# Mutating a nanobody against an Acidianus Brix domain protein

The target was a Brix domain-containing protein from Acidianus, possibly just one domain of it: MEEEKIARLLINLFPPQEKENLNIFVHKNEFIVINADLSNKKIRKYKGKVIKSKIVFSSERGPQLSINTRHIKNTLMPNKIGEFKEYSVWTSSNNKEPFILPLYELVKE

The starting binder was a 115-residue nanobody (VHH): QVQLQESGGGLVQAGGSLRLSCAASGSISDDDVVTWYRQAPGKQREWVATMFSEDNLNYASSVEGRFTLSRDNAKNTVYLQMNSLKPEDTAVYYCNLIDEDGDYWGQGTQVTVSS

Predicted starting complex, target first:
Amino acid sequence: MEEEKIARLLINLFPPQEKENLNIFVHKNEFIVINADLSNKKIRKYKGKVIKSKIVFSSERGPQLSINTRHIKNTLMPNKIGEFKEYSVWTSSNNKEPFILPLYELVKE
Amino acid sequence: QVQLQESGGGLVQAGGSLRLSCAASGSISDDDVVTWYRQAPGKQREWVATMFSEDNLNYASSVEGRFTLSRDNAKNTVYLQMNSLKPEDTAVYYCNLIDEDGDYWGQGTQVTVSS
């Protein structure tokens, strides 16, 4: 599956809320999703894998969940905003003033 | 159709170690996701650990630092190394595999940790 198609699935599965900056990191079929509201220090992280018609993912230290891609809305469009290491980096077209969140900066808590 | 068989359970004293195996009847692809769950009598099933890939592992906080996932692709087997076992680790342990075609479960292996 193309990385752009994976990004589109993920922005519709984890859409950014009003104050959030969405970053989706995609490498092959693996992904990291970060929705960050830095003004309130609220971060929602997910990681996982796309396996054909399934997305298998977890929140940080949570159990794995799966969803069939047919159940995911397709109303939001992806924008590629750059690259980080081996990942292509994507956001939603409705994300105002997007910027790339470095993964290492977000692990500090 | 994939069949999974857990093994390596048994009775062990607190502080001891066990290695559980989850053997698959077919090939385990690098794209497959393997998860361990456990269930103690009278309790809900509890998530233990997930292998998204050999380099992408996720552990429940109750087991992190004590349990380690690994795989042997030549044997189509995923392992759960359980160290520093506690009585609260007593449960039937289940292996789950998600591939492109399905979601498969083993029959479980009993782990009993005595004080």

The site consisted of the target's strand residues E30–I32, K47–K49, I51, K54, V56, S58 and Y87, with loop residues including N29, K52, S59–G62 and Q64. It mixed lysines and polar groups with a few hydrophobic side chains. The nanobody met it with all three CDR loops and part of the framework.

All structures and changes in binding described here were computed, and none was checked by experiment. Numbering is sequential along each chain, with no antibody scheme applied. Each variant was made from, and compared with, the best design up to that point, called the parent.

## N58L

The first variant, N58L in CDR2, was inferior to the starting design by the score. The asparagine had rested against the target's K47 and hydrogen-bonded to its S58 and the backbone of G62. Leucine is similar in size but its side chain cannot form such bonds, which may be why the variant had no reliable placement on the target.

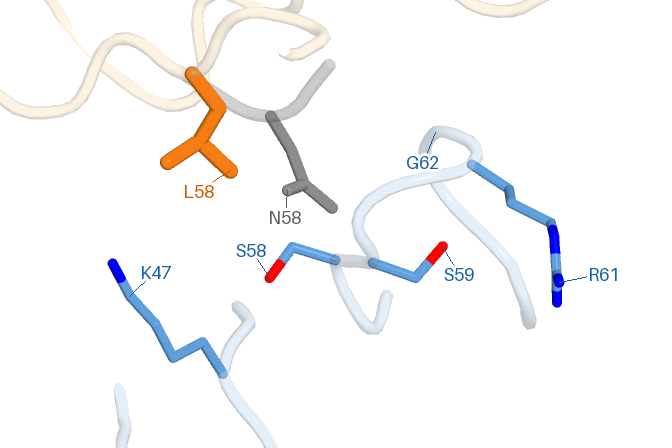
N58L near the target's K47, S58 and G62, with the old side chain in gray, the new one in orange and target residues in blue. Throughout, dashed lines are the polar contacts of just the one model drawn; a bond that most other predictions lack is treated as absent in the text.

## I98D and D99T

Pairing I98D with D99T in CDR3 gave a variant inferior by the score. I98 had leaned on the target's V56, while D99 only grazed I51 and K54. The new binding mode was uncertain. Putting a charge beside a hydrophobic valine could have been costly, but the two mutations were not tested separately.

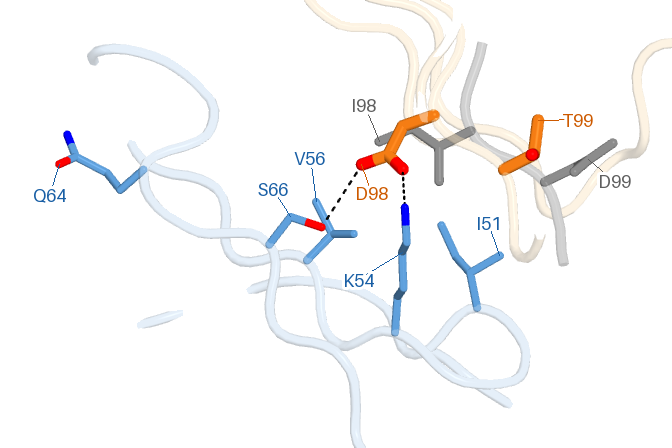
I98D and D99T beside the target's I51, K54 and V56.

## N58K

By the score, N58K was inferior to the parent, and no dependable complex emerged. Lysine can donate hydrogen bonds, but it is longer than asparagine and positively charged. It may have overshot the target's S58 and G62 while bringing a like charge toward K47.

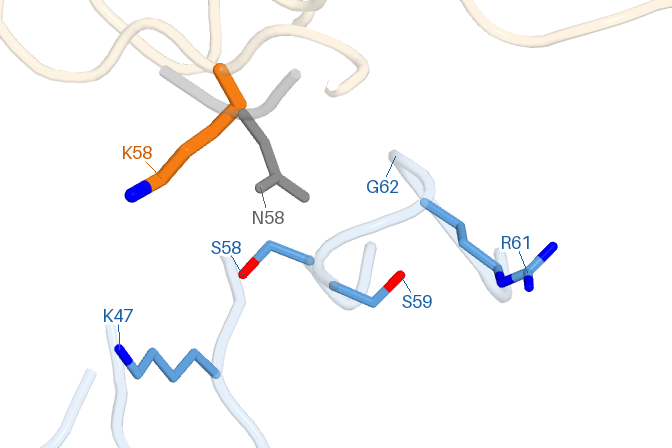
N58K with the target's K47, S58, R61 and G62.

## Y59F

Y59F left the score about level. This CDR2 tyrosine had no consistent contact with the target, and phenylalanine merely brushed R61. The hydroxyl seemed to contribute little, and the mutation was not kept.

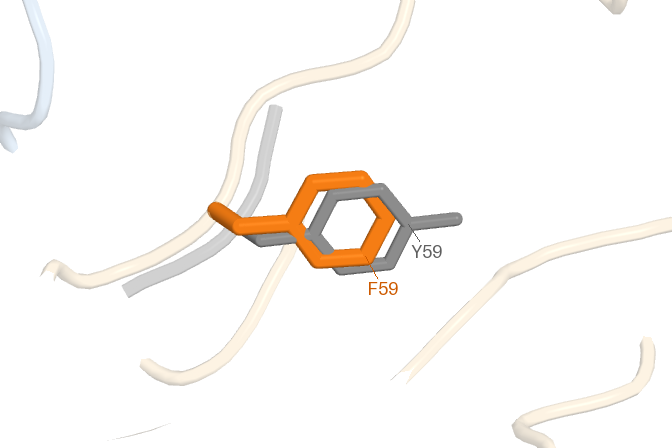
Y59F, with no target residue near enough to be drawn.

## V33I

V33I, in CDR1, was superior by the score and became the new parent. Valine had contacted only the target's V56, whereas isoleucine reached K49 and I51 as well. Its extra carbon plausibly filled more of the hydrophobic patch formed by I51, V56 and the hydrocarbon part of the lysine.

The nanobody also settled into a different position. Its D31 gained a backbone hydrogen bond to the target's K49, its T35 met P63, and its W47 traded P63 for E60. The binder's F52 lost contact with G48 and V56. The predicted gain may therefore reflect this rearrangement as well as local packing.

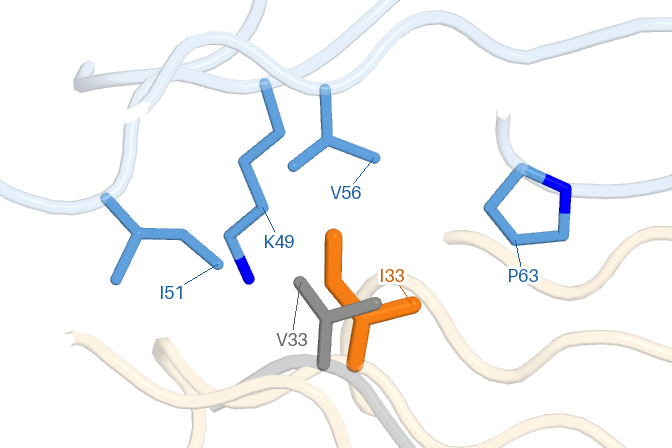
V33I among the target's K49, I51, V56 and P63.

## E100D

Shortening a CDR3 side chain with E100D made the variant far inferior by the score. The glutamate had lain against the target's K52, and with aspartate the complex could not be modelled with confidence. The charge was unchanged, which suggests that reach mattered: one methylene fewer may have left the side chain short of the lysine.

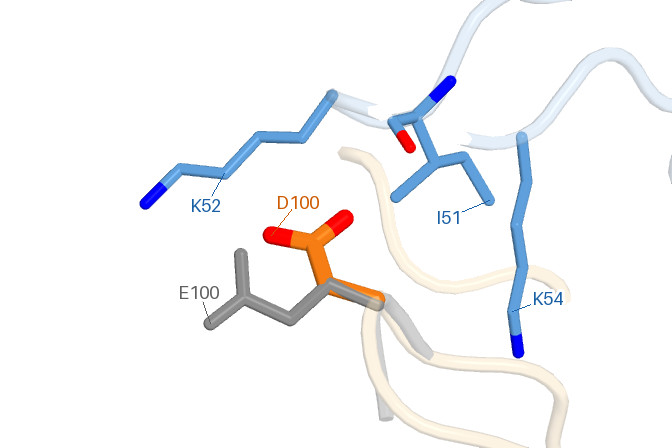
E100D, overlaid on the parent's pose, near the target's I51, K52 and K54.

## T50Y and G102L

The combination of T50Y in CDR2 and G102L in CDR3 was also far inferior by the score. T50 had sat against the target's P63, and G102 had made a backbone hydrogen bond to K54. No convincing arrangement was found for the variant. Tyrosine may have crowded the target's loop, or leucine may have ruled out a backbone shape open to glycine, but neither explanation was tested alone.

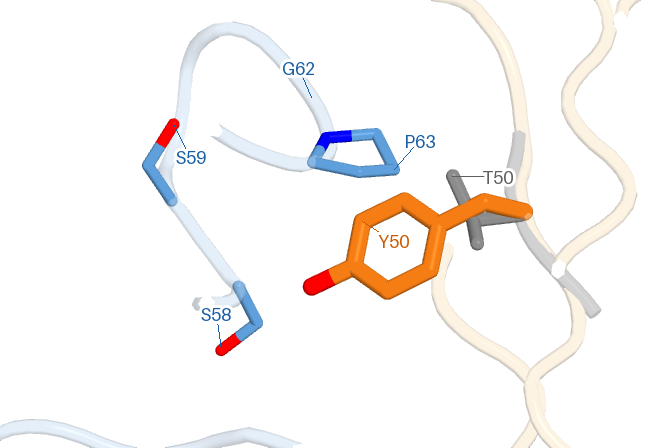
T50Y, overlaid on the parent's pose, near the target's S58, S59, G62 and P63.

## L57F and I98T

Together, L57F and I98T proved superior by the score, and both were carried forward. In this parent, CDR2's L57 had no lasting target contact, while F57 made a backbone hydrogen bond to K47. Leucine had made that bond in the starting design, so any help from the ring was probably indirect. In CDR3, I98 had skimmed the target's I51, K54 and V56, and the smaller threonine skimmed only the first two.

Elsewhere, the binder's T35 exchanged its P63 contact for a hydrogen bond to Q64. Its W47 left R61 and gained S58 and Q64, while its D31 lost a hydrogen bond to N29. The improvement could not be assigned to either mutation alone.

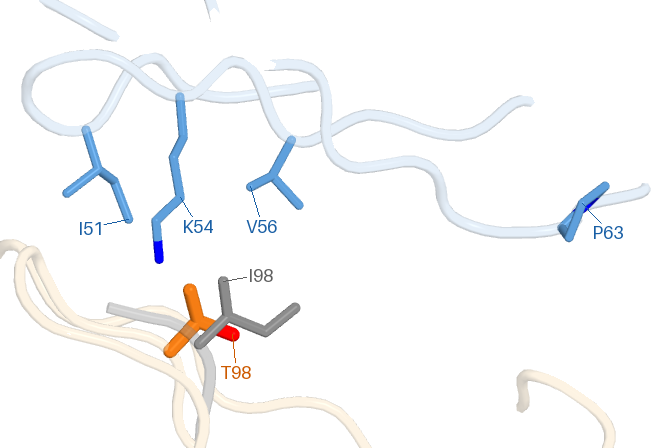
I98T with the target's I51, K54, V56 and P63.

## N56F

With N56F in CDR2, the design was superior by the score, and it took over as parent. Asparagine had touched the target's E30 and hydrogen-bonded to both E30 and K47. Phenylalanine gave up those bonds but lay against E30, K47 and, newly, I32. Exposed hydrogen bonds compete with water and often yield little, so covering the isoleucine and the neighbouring hydrocarbon stems was probably the better trade.

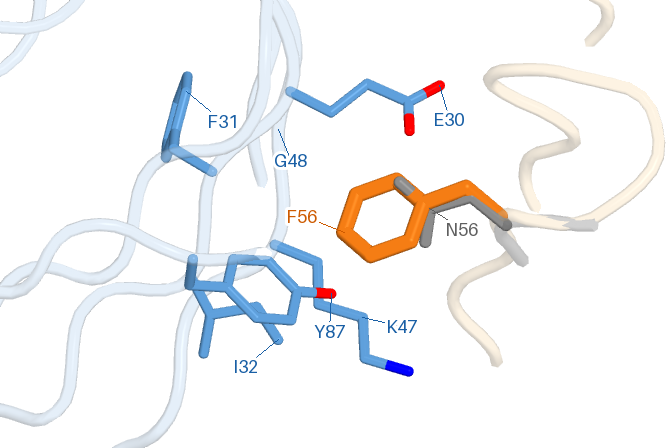
N56F beside the target's E30, I32, K47 and Y87.

## N58D

The score placed N58D as inferior to the parent. Here the binder's N58 contacted K47 and hydrogen-bonded to both the side chain and backbone of the target's S58. Aspartate kept the first two interactions but lost the backbone bond.

The binder's S61 also lost its backbone-to-backbone hydrogen bond with the target's E60, although an unfavorable approach between the binder's E64 and E60 disappeared too. An added negative charge near this acidic loop residue may have unsettled the fit.

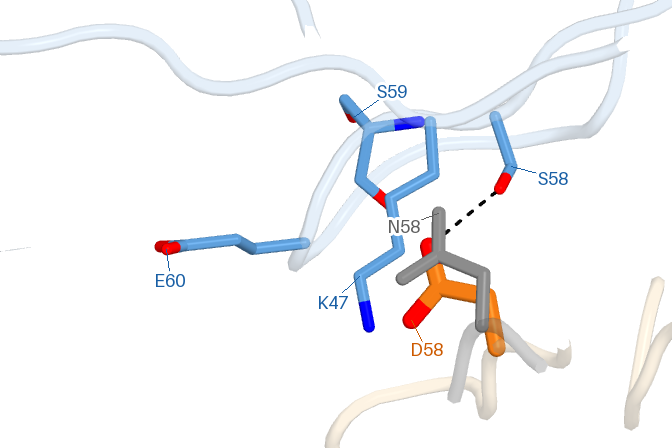
N58D with the target's K47, S58, S59 and E60.

## D31F

D31F, in CDR1, was comparable to the parent by the score and was not retained. Aspartate and phenylalanine both made only glancing contact with the target's N29, K49 and I51. At this edge of the interface, the ring apparently found little to cover.

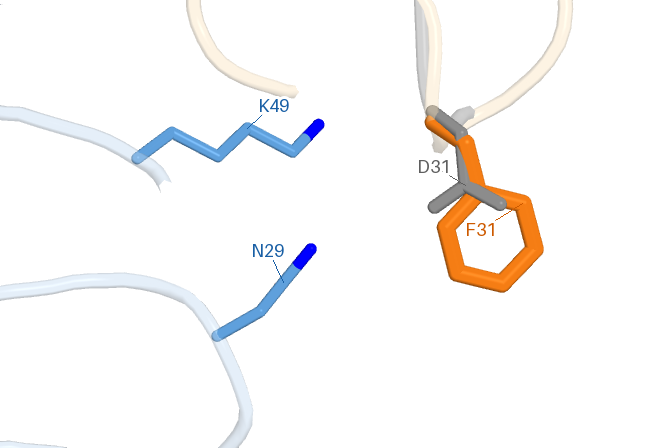
D31F near the target's N29 and K49.

## N58Y

N58Y yielded a variant far inferior by the score, with no trustworthy docking position. Tyrosine has a polar tip, but it sits at the end of a large, rigid ring. That ring was probably too bulky for the space asparagine had occupied between the target's K47 and S58.

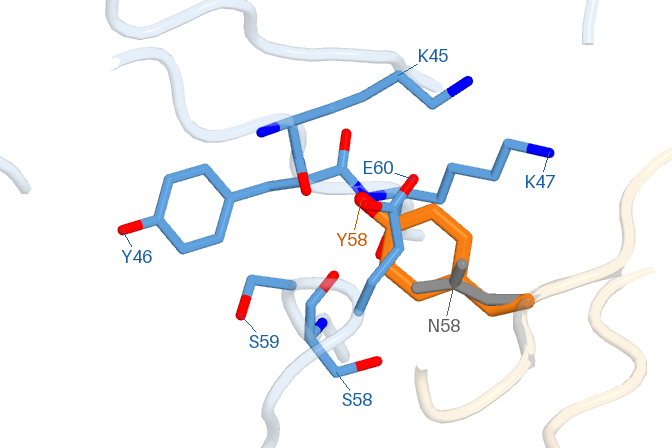
N58Y, overlaid on the parent's pose, near the target's Y46, K47, S58 and E60.

## Y59W

The score was essentially unchanged by Y59W, so the parent stayed. Tyrosine and tryptophan each just brushed the target's E60. As with phenylalanine earlier, the choice of ring seemed to matter little this far from the target.

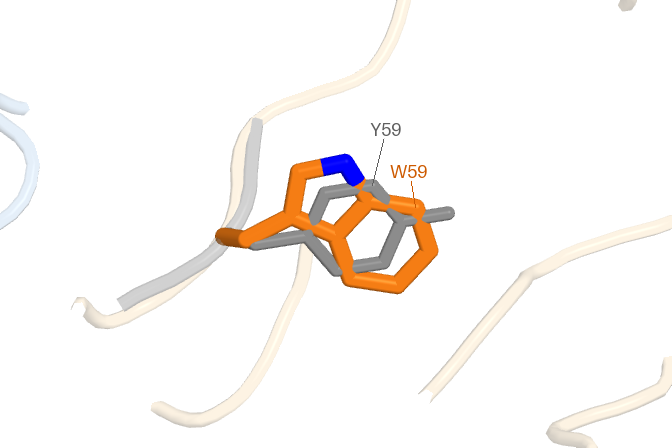
Y59W, with no target residue lying close enough to appear.

## N58S

N58S was on a par with the parent by the score and did not replace it. The new serine kept the contact with the target's K47 and the hydrogen bond to the target's S58 side chain. The bond to that residue's backbone was lost, as was the like-charge approach between the binder's E64 and the target's E60.

Since serine managed without the backbone bond, its loss alone was unlikely to explain the aspartate result. Taken together, the substitutions at binder position 58 pointed to a preference for a small, uncharged side chain able to hydrogen-bond.

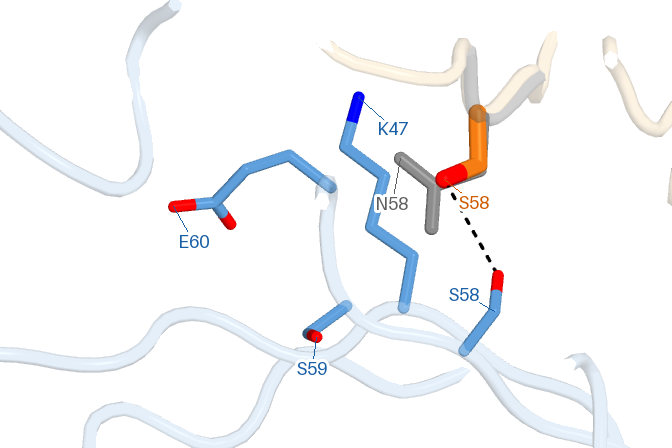
The binder's N58S mutation with the target's K47, S58, S59 and E60.

## D31H

D31H scored about the same as the parent and was set aside. Where aspartate had only faint contacts with the target's N29, K49 and I51, histidine made a backbone hydrogen bond to K49. That bond brought no clear predicted benefit, and the position again appeared tolerant.

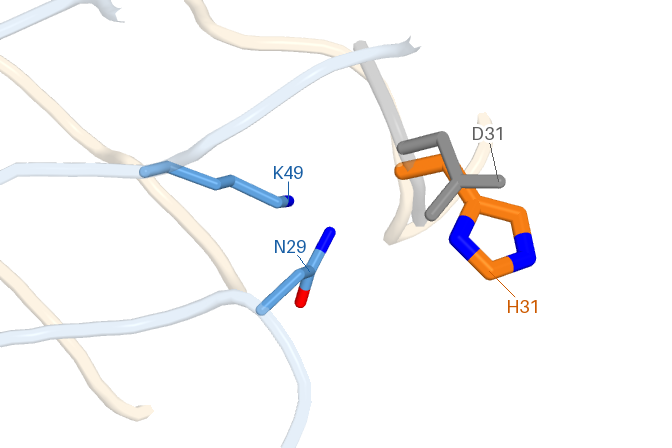
D31H near the target's N29 and K49.

## S53V

S53V in CDR2 was far inferior by the score. The serine had hydrogen-bonded to the target's E30, and with valine the model could not place the nanobody reliably. Replacing the hydroxyl with a branched hydrophobic group likely left the carboxylate without its partner and may have crowded it too.

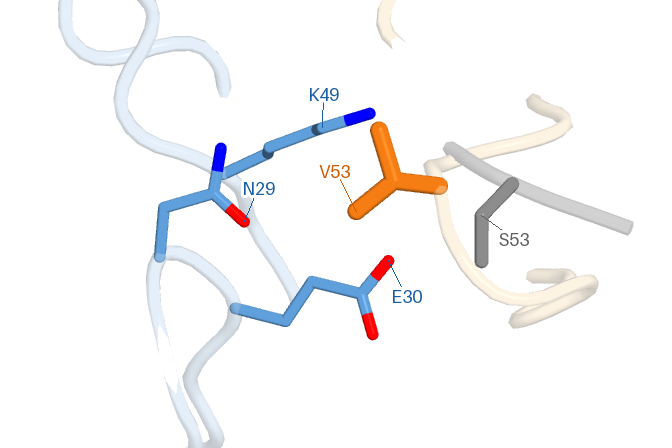
S53V, overlaid on the parent's pose, near the target's N29, E30 and K49.

## The final design and what the target wants

The best design carried V33I, N56F, L57F and I98T. It was far superior to the start by the score, and its interface was predicted with confidence.

Its sequence was: QVQLQESGGGLVQAGGSLRLSCAASGSISDDDIVTWYRQAPGKQREWVATMFSEDFFNYASSVEGRFTLSRDNAKNTVYLQMNSLKPEDTAVYYCNLTDEDGDYWGQGTQVTVSS

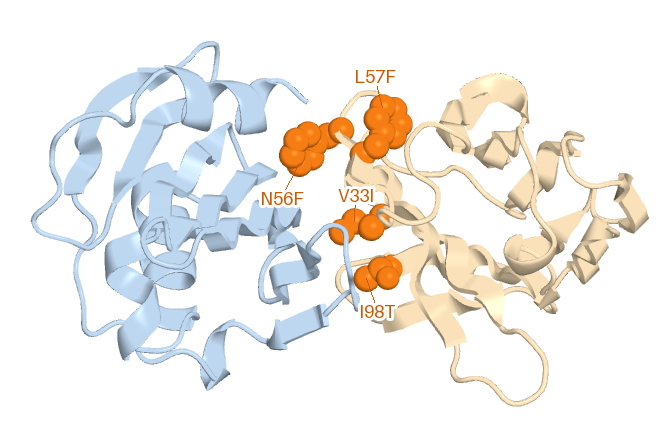
The final complex, with the target in pale blue, the binder in pale orange and the side chains that differ from the start as orange spheres.

CDR2 carried much of the modelled interface. Its F52 lay across the target's K47–K49 and V56, and the backbones of F52, F57 and CDR1's D30 hydrogen-bonded to K47 or K49. The binder's W47 covered much of the target's S58–Q64 stretch, its T35 and T50 bonded to Q64, and its D99 backbone bonded to K54.

The predictions favor hydrophobic side chains at two binder positions: isoleucine at 33, over the target's I51 and V56, and phenylalanine at 56, against I32. They favor small, neutral hydrogen-bonding residues beside polar groups, with serine at 53 for the target's E30 and asparagine or serine at 58 for its S58. Position 100 appears to need glutamate's length to meet K52. F57 and T98 are supported only as a pair, while positions 31 and 59 accepted the substitutions tried without gain.

The predictions argue against bulk, charge or a purely hydrophobic side chain at binder position 58, valine at 53 and aspartate at 100. They also disfavor the pairs I98D with D99T and T50Y with G102L. Two like-charge approaches remained, from the binder's D55 to the target's E30 and from the binder's E64 to the target's E60, and neither binder position was mutated.